What makes a nanobody design better against a plant NYN domain protein

The target is the NYN domain-containing protein from Brassicaceae, possibly one domain of the full sequence: MSAFPGDYAAAETGIFWDIEDCKIDVDLNASQVLQNIKLTISRAGHHGTVSIRAYGDMTGHEFPSEGIKLNHFPAGERYARHSKMLEDIIAWSAEHPQPSNLMLIMKDTSPDFIEVVQLLKSKKNYMFHIVQPGSGFGRA
The starting design is a nanobody, numbered sequentially along the chain: EVQLVESGGGVVQPGGSLRLSCVASRIIVSSSIMAWYRQTPGNQRDWLATILPSGSTMYADSVKGRFTVSRDNAKNTVYLQMNSLRPEDTALYYCRDLLPGYWGQGTLVTVSS

Modelled complex:
């Protein structure tokens, strides 16, 4: 049974960000992008608690010490990065009842991600937002 | 109630192999997201491998190429084949049904010379 739309507005949002797929633009810093991600969620009507995980090569980036969990992978290790990201999505969902929102900031539409998204929609009635490169990601 | 029972742990020399089994009851493994984890004393449980309902598999970097997750749907069992074992693979190994997050009791693997 589906949750009502208003139930998602207060629900927690888990954000999973591939920083290699969706890079921080050269004229922005990590804090600015994080603020703009939160604004995007709020503009979409979601005002609940937000948890953010980032995946990729963290060298050369200055992320805040709070409000984000960092998962370092060398940029060329896409399989390892995406496997951990997908596992973290599934593990997060095990701890978060419906209604919940997931925001995936990534390019990958692999069959594995599609399978997990469909299972979470059907089994836990999660709402999904997929943000791809070139969508104005990270900007106000 | 869901039960996940791991077995097949033991003592093995470096370079050796072991096959772990996870027998499930009250769930259907072929329709579940099943995973293996391990834990050393004083540390969090580390993810190792996952098998999706489709049969697609995913591995942590630390075990890719050495460990293989598989299942036997008729026996409602998930396996972890562990090859080229190293002393750092010594741990309690756990099976998990990731949705809704059920855990097994664990089986001990000791790799020592």
């Amino acid at each position: 049974m589906s949750a009502f739309p208003g139930d998602y507005a207060a629900a927690e949002t888990g954000i999973f960000w591939d920083i290699e797929d969706c890079k921080i633009d050269v004229d922005l810093n990590a804090s600015q992008v994080l603020q703009n991600i939160k604004l995007t969620i709020s503009r979409a009507g979601h005002h609940g608690t937000v948890s953010i995980r980032a995946y990729g090569d963290m060298t050369g980036h200055e992320f805040p010490s709070e409000g984000i969990k960092l998962n370092h992978f060398p940029a060329g290790e896409r399989y390892a990065r995406h496997s951990k990201m997908l596992e973290d999505i599934i593990a997060w969902s095990a701890e978060h009842p419906q209604p919940s929102n997931l925001m995936l900031i990534m390019k990958d539409t692999s069959p594995d991600f599609i399978e997990v998204v469909q299972l979470l929609k059907s089994k836990k009635n999660y709402m999904f937002h997929i943000v791809q490169p070139g969508s104005g990601f990270g900007r106000a | 109630e869901v039960q996940l029972v791991e077995s097949g742990g033991g003592v093995v020399q470096p370079g050796g192999s072991l096959r772990l089994s996870c027998v499930a009851s009250r769930i259907i493994v072929s329709s579940s997201i099943m995973a293996w984890y391990r834990q050393t004393p004083g540390n969090q449980r580390d993810w190792l491998a996952t098998i999706l309902p489709s049969g697609s598999t995913m591995y942590a970097d630390s075990v890719k190429g050495r460990f293989t997750v598989s299942r036997d749907n008729a026996k409602n069992t998930v396996y972890l084949q562990m090859n080229s074992l190293r002393p750092e693979d010594t741990a309690l190994y756990y099976c998990r049904d990731l949705l809704p997050g059920y855990w097994g009791q664990g089986t001990l693997v000791t790799v020592s010379s």
All structures and binding outcomes here are computed, not measured, and any of them may be mistaken.

Is I33V/S54R likely to make the binder stickier toward the target? Yes, it is predicted to be stickier, and both mutations carry forward into the working design. I33, in CDR1, rests against the target's I90 and L119, and the smaller V33 touches them only lightly. S54, in CDR2, hydrogen-bonds to the target's E115 through both side chain and backbone. R54 keeps the backbone bond, lies against P111 and E115, and forms a salt bridge with D112. A positive side chain plausibly suits this acidic patch. Elsewhere, the binder's M58 gains contact with E87 and I90, while S31 and Y37 lose hydrogen bonds. The two mutations arrive together, so neither can claim the gain.

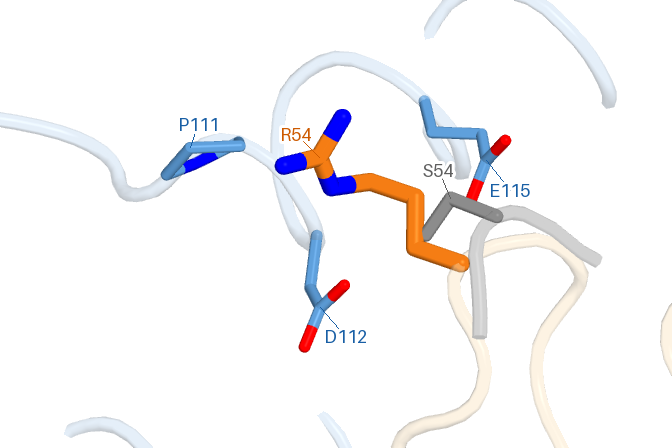
S54R, with the old side chain in gray, the new one in orange and the target's P111, D112 and E115 in blue. The close-ups each come from a single predicted structure, whose polar contacts are dashed; a bond that most other predictions lack is treated as absent in the text.

How would S31Y/S56N change the binder's engagement with the target? It is predicted to weaken engagement, so the working design stays as it was. S31, in CDR1, lightly touches the target's L119 and K123, and Y31 does no more despite its size. S56, in CDR2, hydrogen-bonds to D112; N56 keeps that bond and adds contact with the same residue. The losses fall on neighbors: P53 leaves L119, and R54 gives up its backbone hydrogen bond to E115. Perhaps the larger side chains disturb more than they add, but the contacts don't show which one is responsible.

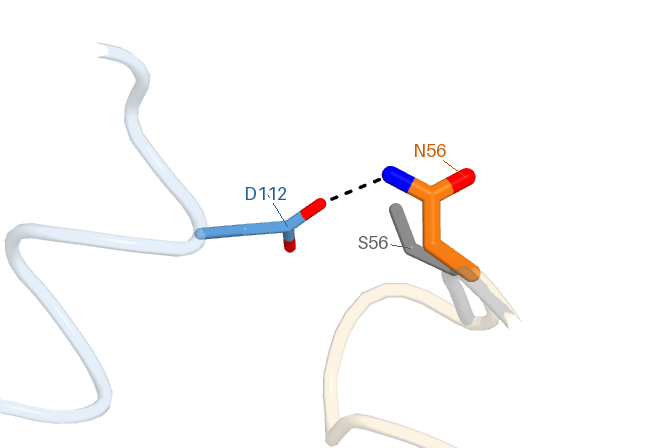
S56N beside the target's D112.

Quick question: does M58N/P100Q make the binder bind the target better? No, it is predicted to bind worse, and neither mutation is kept. M58, in CDR2, lies against the target's L86, E87 and I90. N58 makes only slight contact with Y79, L86 and D112. Asparagine is smaller and more polar than methionine, which probably makes it a poor partner for L86 and I90. P100, in CDR3, sits loosely near K123 and K124, and Q100 sits just as loosely near A94. V33 and L98 do gain contact with I90, and L99 gains a backbone hydrogen bond to K124, but L99 leaves L120 and R96 loses its hydrogen bond to the backbone of A94.

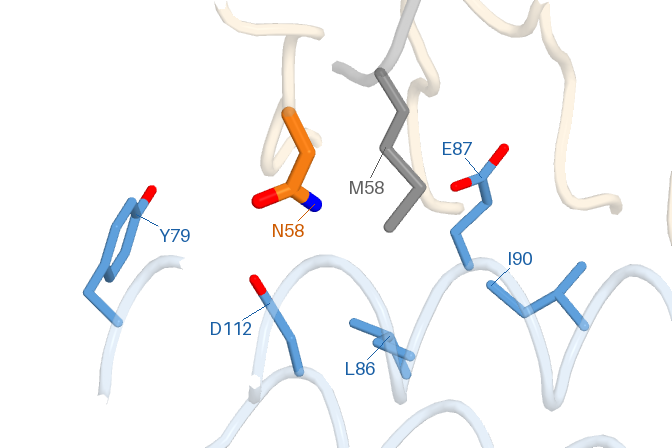
M58N with the target's Y79, L86, E87, I90 and D112.

If the P53F/R96K mutant were made, would it lose grip on the target? Yes, its grip is predicted to loosen greatly, and the working design is unchanged. P53, in CDR2, rests against the target's E115 and L119. R96, in CDR3, forms a salt bridge with E95 and a hydrogen bond to the backbone of A94. For the mutant, the model gives no placement reliable enough to read, so the fate of those contacts is unknown. Lysine keeps arginine's positive charge, so lost charge is unlikely to be the cause. Beyond that, the result goes unexplained.

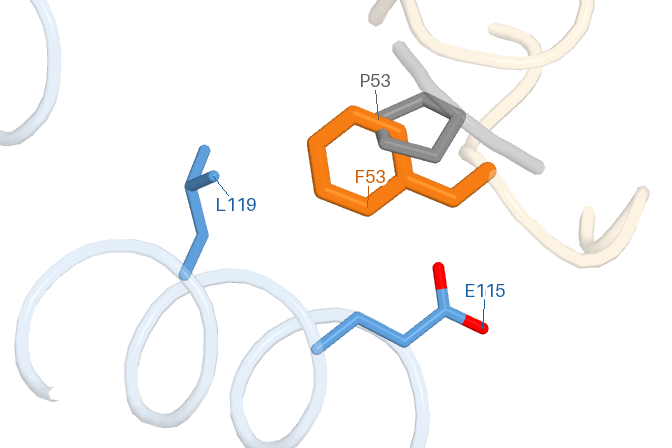
P53F with the target's E115 and L119.

Is S31G/R54Y likely to make the binder stickier toward the target? No, it is predicted to be far less sticky, and the working design stands. S31 has only light contact with the target's L119 and K123. R54 has much more to lose: its salt bridge with D112, its contact with P111 and E115, and its backbone hydrogen bond to E115. Again the predicted pose is too uncertain to show what replaces them. A likely factor is that tyrosine is neutral and cannot form arginine's salt bridge, though S31G may contribute too.

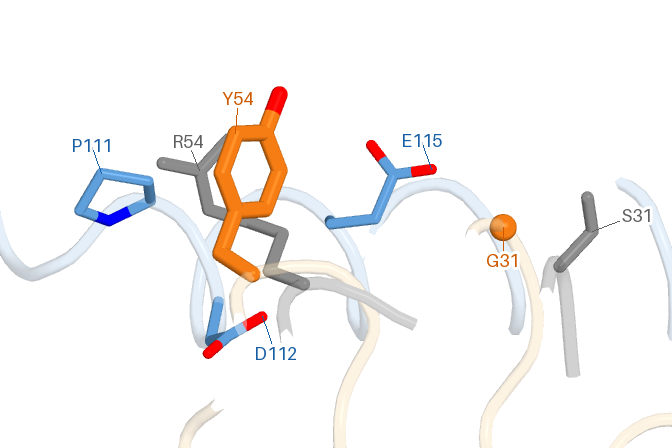
R54Y and S31G, with the target's P111, D112 and E115.

How would M58F/L99W change the binder's engagement with the target? It is predicted to strengthen engagement, and both mutations join the working design. In CDR2, F58 touches the same target residues as M58 did: L86, E87 and I90. The visible change is in CDR3. L99 rests against L120, whereas W99 spreads across I90, S93, V116, L119, L120, K123 and K124. Its neighbor L98 also gains contact with A94. Tryptophan's large aromatic surface probably suits this mostly nonpolar patch. The contacts point toward L99W, but the two mutations are not tested apart.

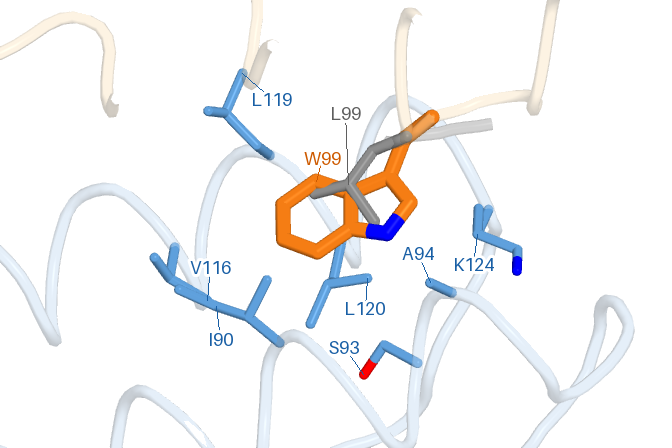
L99W with the target's I90, S93, A94, V116, L119, L120 and K124.

Quick question: does V33I/M34I make the binder bind the target better? No, it is predicted to bind far worse, and both mutations are dropped. Both positions are in CDR1. V33 lightly touches the target's I90 and L119, while I33 settles more firmly against L119. Residue 34 has no lasting contact with the target as either methionine or isoleucine. The one recorded loss is elsewhere, where W99 leaves V116. That seems too little to explain so large a drop, so the cause stays open. A firmer contact at one position clearly doesn't guarantee a better prediction overall.

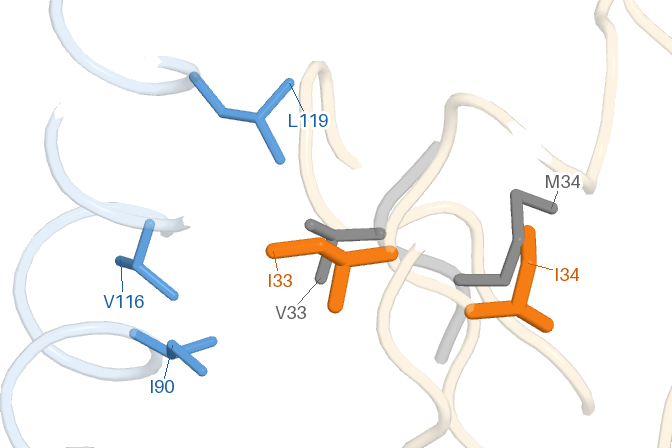
V33I and M34I, with the target's I90, V116 and L119.

If the S31D/P100G mutant were made, would it lose grip on the target? Yes, its grip is predicted to loosen greatly, and the working design is kept. S31 lightly touches the target's L119 and K123, but D31 has no lasting contact, even with positively charged K123 nearby. Residue 100, in CDR3, touches nothing steadily before or after. W99 gains a hydrogen bond to S93 but leaves I90, and R96 loses its salt bridge with E95. Those two losses fit a weaker prediction, though the contacts don't reveal which mutation brings them about.

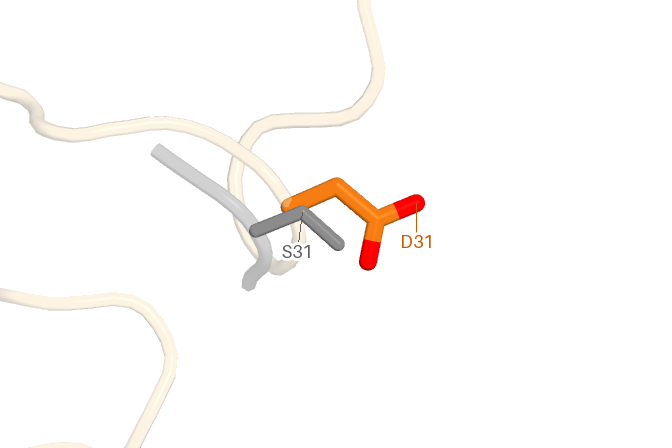
S31D, with no target residue close enough to be drawn.

Is R54S/F58M likely to make the binder stickier toward the target? No, it is predicted to be far less sticky, so R54 and F58 remain. This mutant returns both CDR2 positions to their starting residues. S54 hydrogen-bonds to the target's E115 through side chain and backbone, but the salt bridge with D112 and the contact with P111 are gone. M58 covers the same L86, E87 and I90 as F58. L52 gains contact with E115, while P53 leaves E115 and W99 leaves V116. Losing arginine's charge beside D112 is the likeliest reason, but F58M can't be cleared.

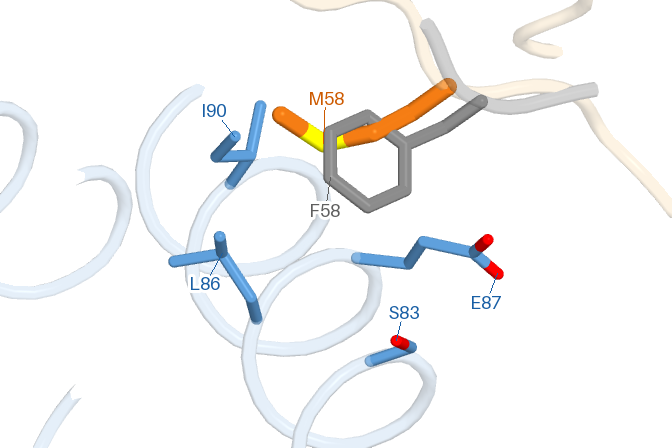
F58M with the target's S83, L86, E87 and I90.

How would R54K/Y59R change the binder's engagement with the target? It is predicted to weaken engagement, and the working design doesn't change. K54 keeps the backbone hydrogen bond to the target's E115 and rests against that residue, but it lacks R54's salt bridge with D112 and its contact with P111. Y59, also in CDR2, only grazes E87, and R59 does the same. W99 gains a hydrogen bond to S93 and leaves V116. Lysine is positive too, so charge alone apparently doesn't make up for arginine here, with the caveat that Y59R changes at the same time.

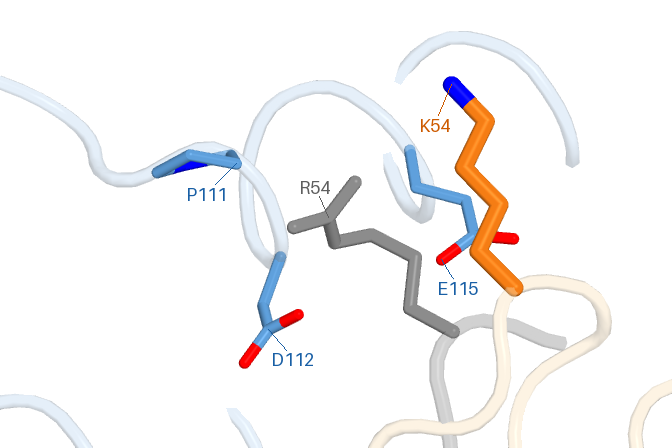
R54K with the target's P111, D112 and E115.

Quick question: does S32Y/R54Y make the binder bind the target better? No, it is predicted to bind far worse, and neither mutation is adopted. S32, in CDR1, has only a light touch on the target's K123, while R54 holds D112, P111 and E115 as before. The mutant's pose is too unsure for its new contacts to be read. As with S31G/R54Y, a neutral tyrosine cannot supply the salt bridge to D112. R54Y has now fared badly beside two different partners, which deepens suspicion of it without proving the case.

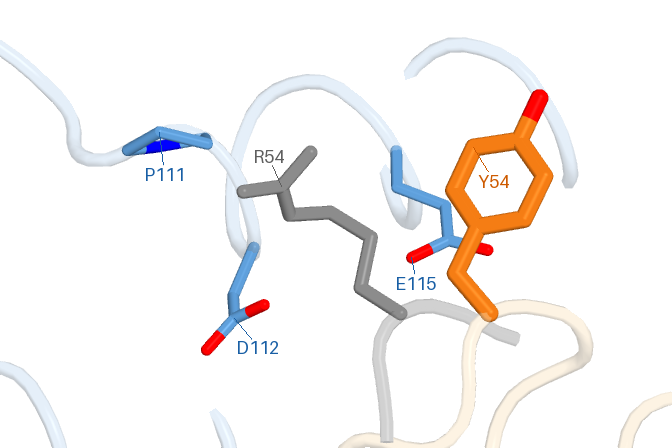
R54Y with the target's P111, D112 and E115.

If the R54S/F58M/W99L mutant were made, would it lose grip on the target? Yes, its grip is predicted to loosen greatly, and all three mutations are left out. S54 keeps its hydrogen bonds to the target's E115 but not the salt bridge with D112. M58 again matches F58's contacts. L99 still reaches L119, L120, K123 and K124, but no longer I90, S93 or V116, as might be expected of a smaller, non-aromatic side chain. S31 gains a backbone hydrogen bond to K123. R54S/F58M already does far worse without W99L, so this mutant can't show how much W99L costs.

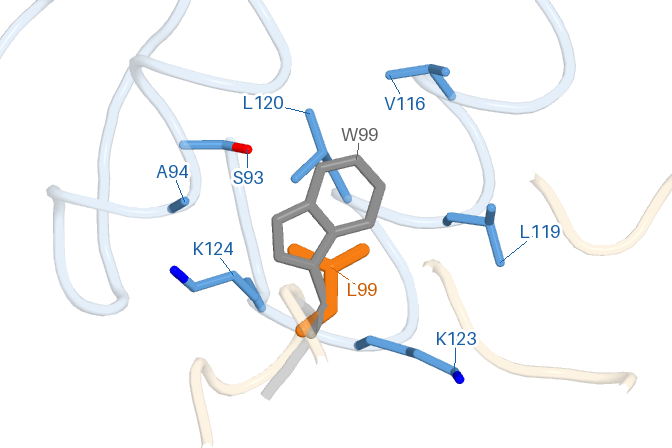
W99L with the target's S93, A94, V116, L119, L120, K123 and K124.

Is R54S/W99L likely to make the binder stickier toward the target? No, it is predicted to be far less sticky, and the working design holds. F58 is present this time, and it doesn't rescue the pair. S54 bonds to the target's E115 but not D112, and L99 now rests only against L120. Some contacts appear: Y37 hydrogen-bonds to E87, W47 reaches S83, and L52 reaches E115. Others go: P53 leaves E115, while R96 and L98 both lose A94. The likely reason is that serine and leucine are too small to replace what arginine and tryptophan cover, though their shares can't be separated.

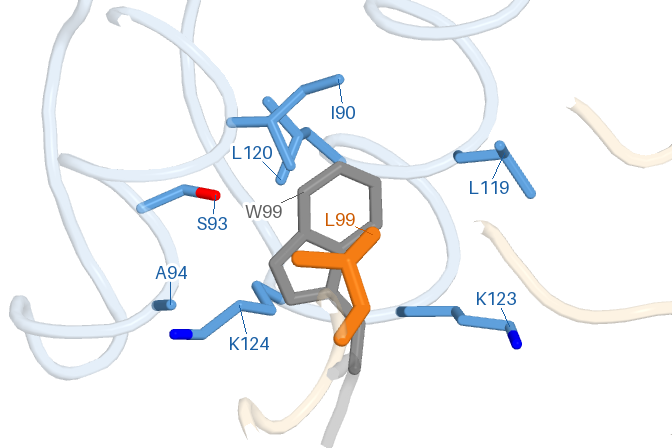
W99L with the target's I90, S93, A94, L119, L120, K123 and K124.

How would P53V/S56L/L98M change the binder's engagement with the target? It is predicted to weaken engagement greatly, and the working design is retained. V53 stays against the target's E115 and adds a backbone hydrogen bond to it, but leaves L119. L56 touches D112 without S56's hydrogen bond. In CDR3, M98 keeps L98's contact with A94 and adds I90. L52 gains E115, but R96 loses both its salt bridge with E95 and its bond to A94. A nonpolar leucine facing acidic D112 is a plausible weakness, though only one of three candidates.

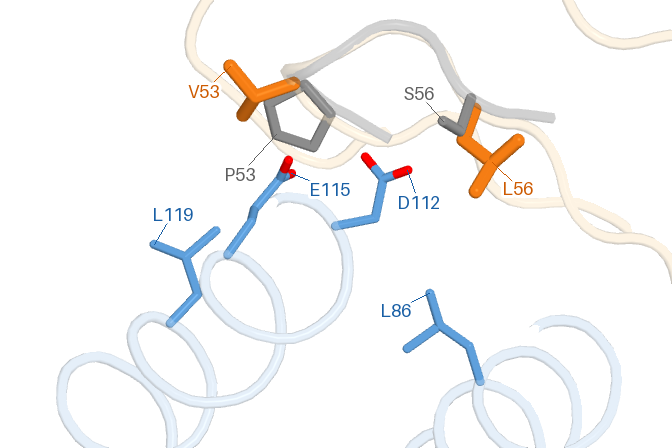
P53V and S56L, with the target's L86, D112, E115 and L119.

Quick question: does L52D/P53G/R54A make the binder bind the target better? No, it is predicted to bind far worse, and none of the three is kept. These are neighbors in CDR2. L52 rests against the target's D112 and V116, P53 against E115 and L119, and R54 holds D112, P111 and E115. No dependable pose emerges for the mutant. Charge offers a reasonable explanation: D52 brings a negative group toward an acidic patch just as A54 removes the positive one. P53G also changes, so the blame remains shared.

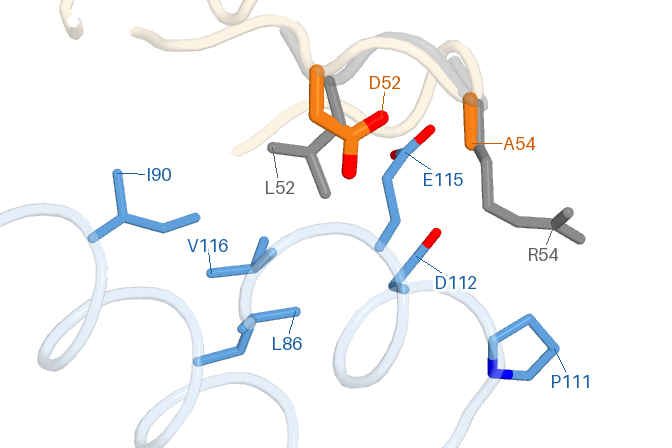
L52D and R54A laid onto the earlier design's pose, with the target's L86, I90, P111, D112, E115 and V116.

If the S32T/R96S mutant were made, would it lose grip on the target? Yes, its grip is predicted to loosen, and the working design remains. S32's light touch on the target's K123 disappears with T32. S96 has no lasting contact, so the salt bridge with E95 and the hydrogen bond to A94's backbone both go, as expected when a short, neutral side chain replaces arginine. W47, in the framework, moves from E87 to I90 and A91, and Y59 gains a backbone hydrogen bond to E87. P53 leaves L119, and R54 loses its backbone bond to E115.

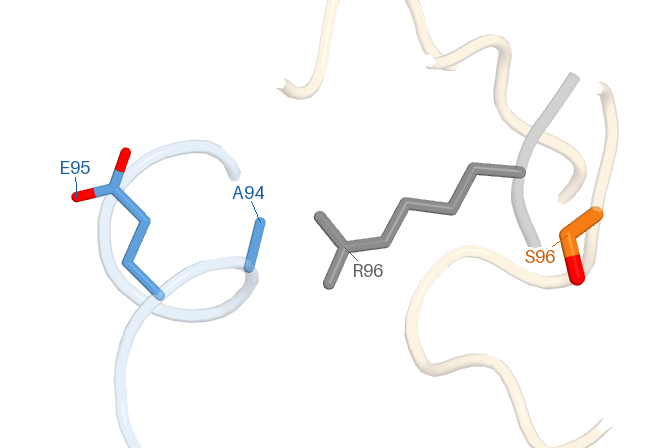
R96S with the target's A94 and E95.

Is M34I/L98V/P100G likely to make the binder stickier toward the target? Yes, it is predicted to be stickier, and all three mutations enter the working design. L98 rests against the target's A94, while V98 rests against I90, where a compact nonpolar side chain seems to fit. Residues 34 and 100 have no lasting contact before or after. V33 gains I90, and W47 gains S83 and a hydrogen bond to E87. The mutant improves even though P53 leaves E115 and R96 loses its bonds to E95 and A94. M34I and P100G each appeared earlier in a mutant that did far worse, so their effects seem to depend on their partners.

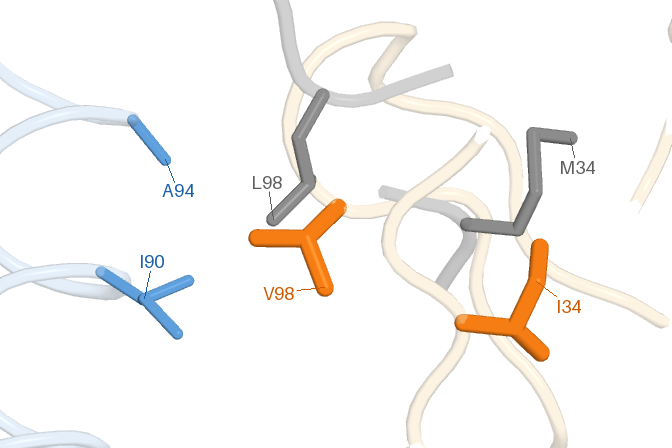
L98V and M34I, with the target's I90 and A94.

How would T50H/L52H change the binder's engagement with the target? It is predicted to weaken engagement greatly, and the working design stays. Both positions are in CDR2. T50 lightly touches the target's E87 and I90, while L52 rests against D112, E115 and V116. The mutant has no pose firm enough to interpret. Histidine is more polar than leucine and probably a poorer match for V116, but T50H could matter as much.

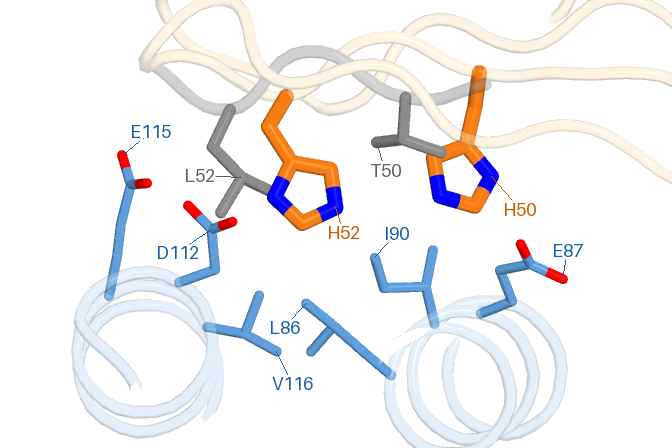
L52H and T50H, with the target's L86, E87, I90, D112, E115 and V116.

The best design overall is therefore the one reached with M34I/L98V/P100G. It is predicted to bind far better than the start, from which it differs by I33V, M34I, S54R, M58F, L98V, L99W and P100G: EVQLVESGGGVVQPGGSLRLSCVASRIIVSSSVIAWYRQTPGNQRDWLATILPRGSTFYADSVKGRFTVSRDNAKNTVYLQMNSLRPEDTALYYCRDVWGGYWGQGTLVTVSS

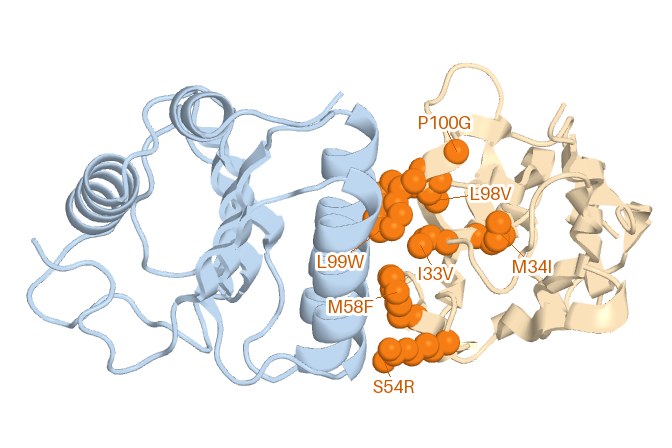
The whole final complex, with the target in pale blue, the binder in pale orange and the side chains that differ from the start as orange spheres.

What does this target want from a binder? The predictions favor a broad aromatic side chain at position 99. In the final complex, W99 covers the target's I90, A94, L119, L120, K123 and K124 and hydrogen-bonds to S93 and to the backbone of I90. Both mutants that shrink it to leucine do far worse, though each also loses R54.

Position 54 favors arginine beside D112 and E115. Tyrosine, serine, lysine and alanine all appear only in mutants that do worse, always with partners. The salt bridge to D112 is not among the final complex's contacts, but R54 still meets E115, so the bridge may not be the whole story.

Around them, the predictions favor nonpolar side chains at 52 and 58: L52 against D112, E115 and V116, and F58 against S83 and L86. Aspartate or histidine at 52 and asparagine at 58 appear only in weaker mutants, while methionine at 58 reaches much the same surface as phenylalanine. Small valines at 33 and 98 meet I90. P53 and S56 are best left alone, the first resting against L119 and the second hydrogen-bonding to D112. W47, never mutated, contacts S83 and E87.

Other positions give weaker guidance. Replacing R96 accompanies worse predictions, yet the final design improves without its earlier contacts. No replacement at S31 or S32 helps, and 34 and 100 depend on their partners. Above all, the predictions advise against putting negative charge near D112 and E115, trading W99 for something smaller, or giving up R54.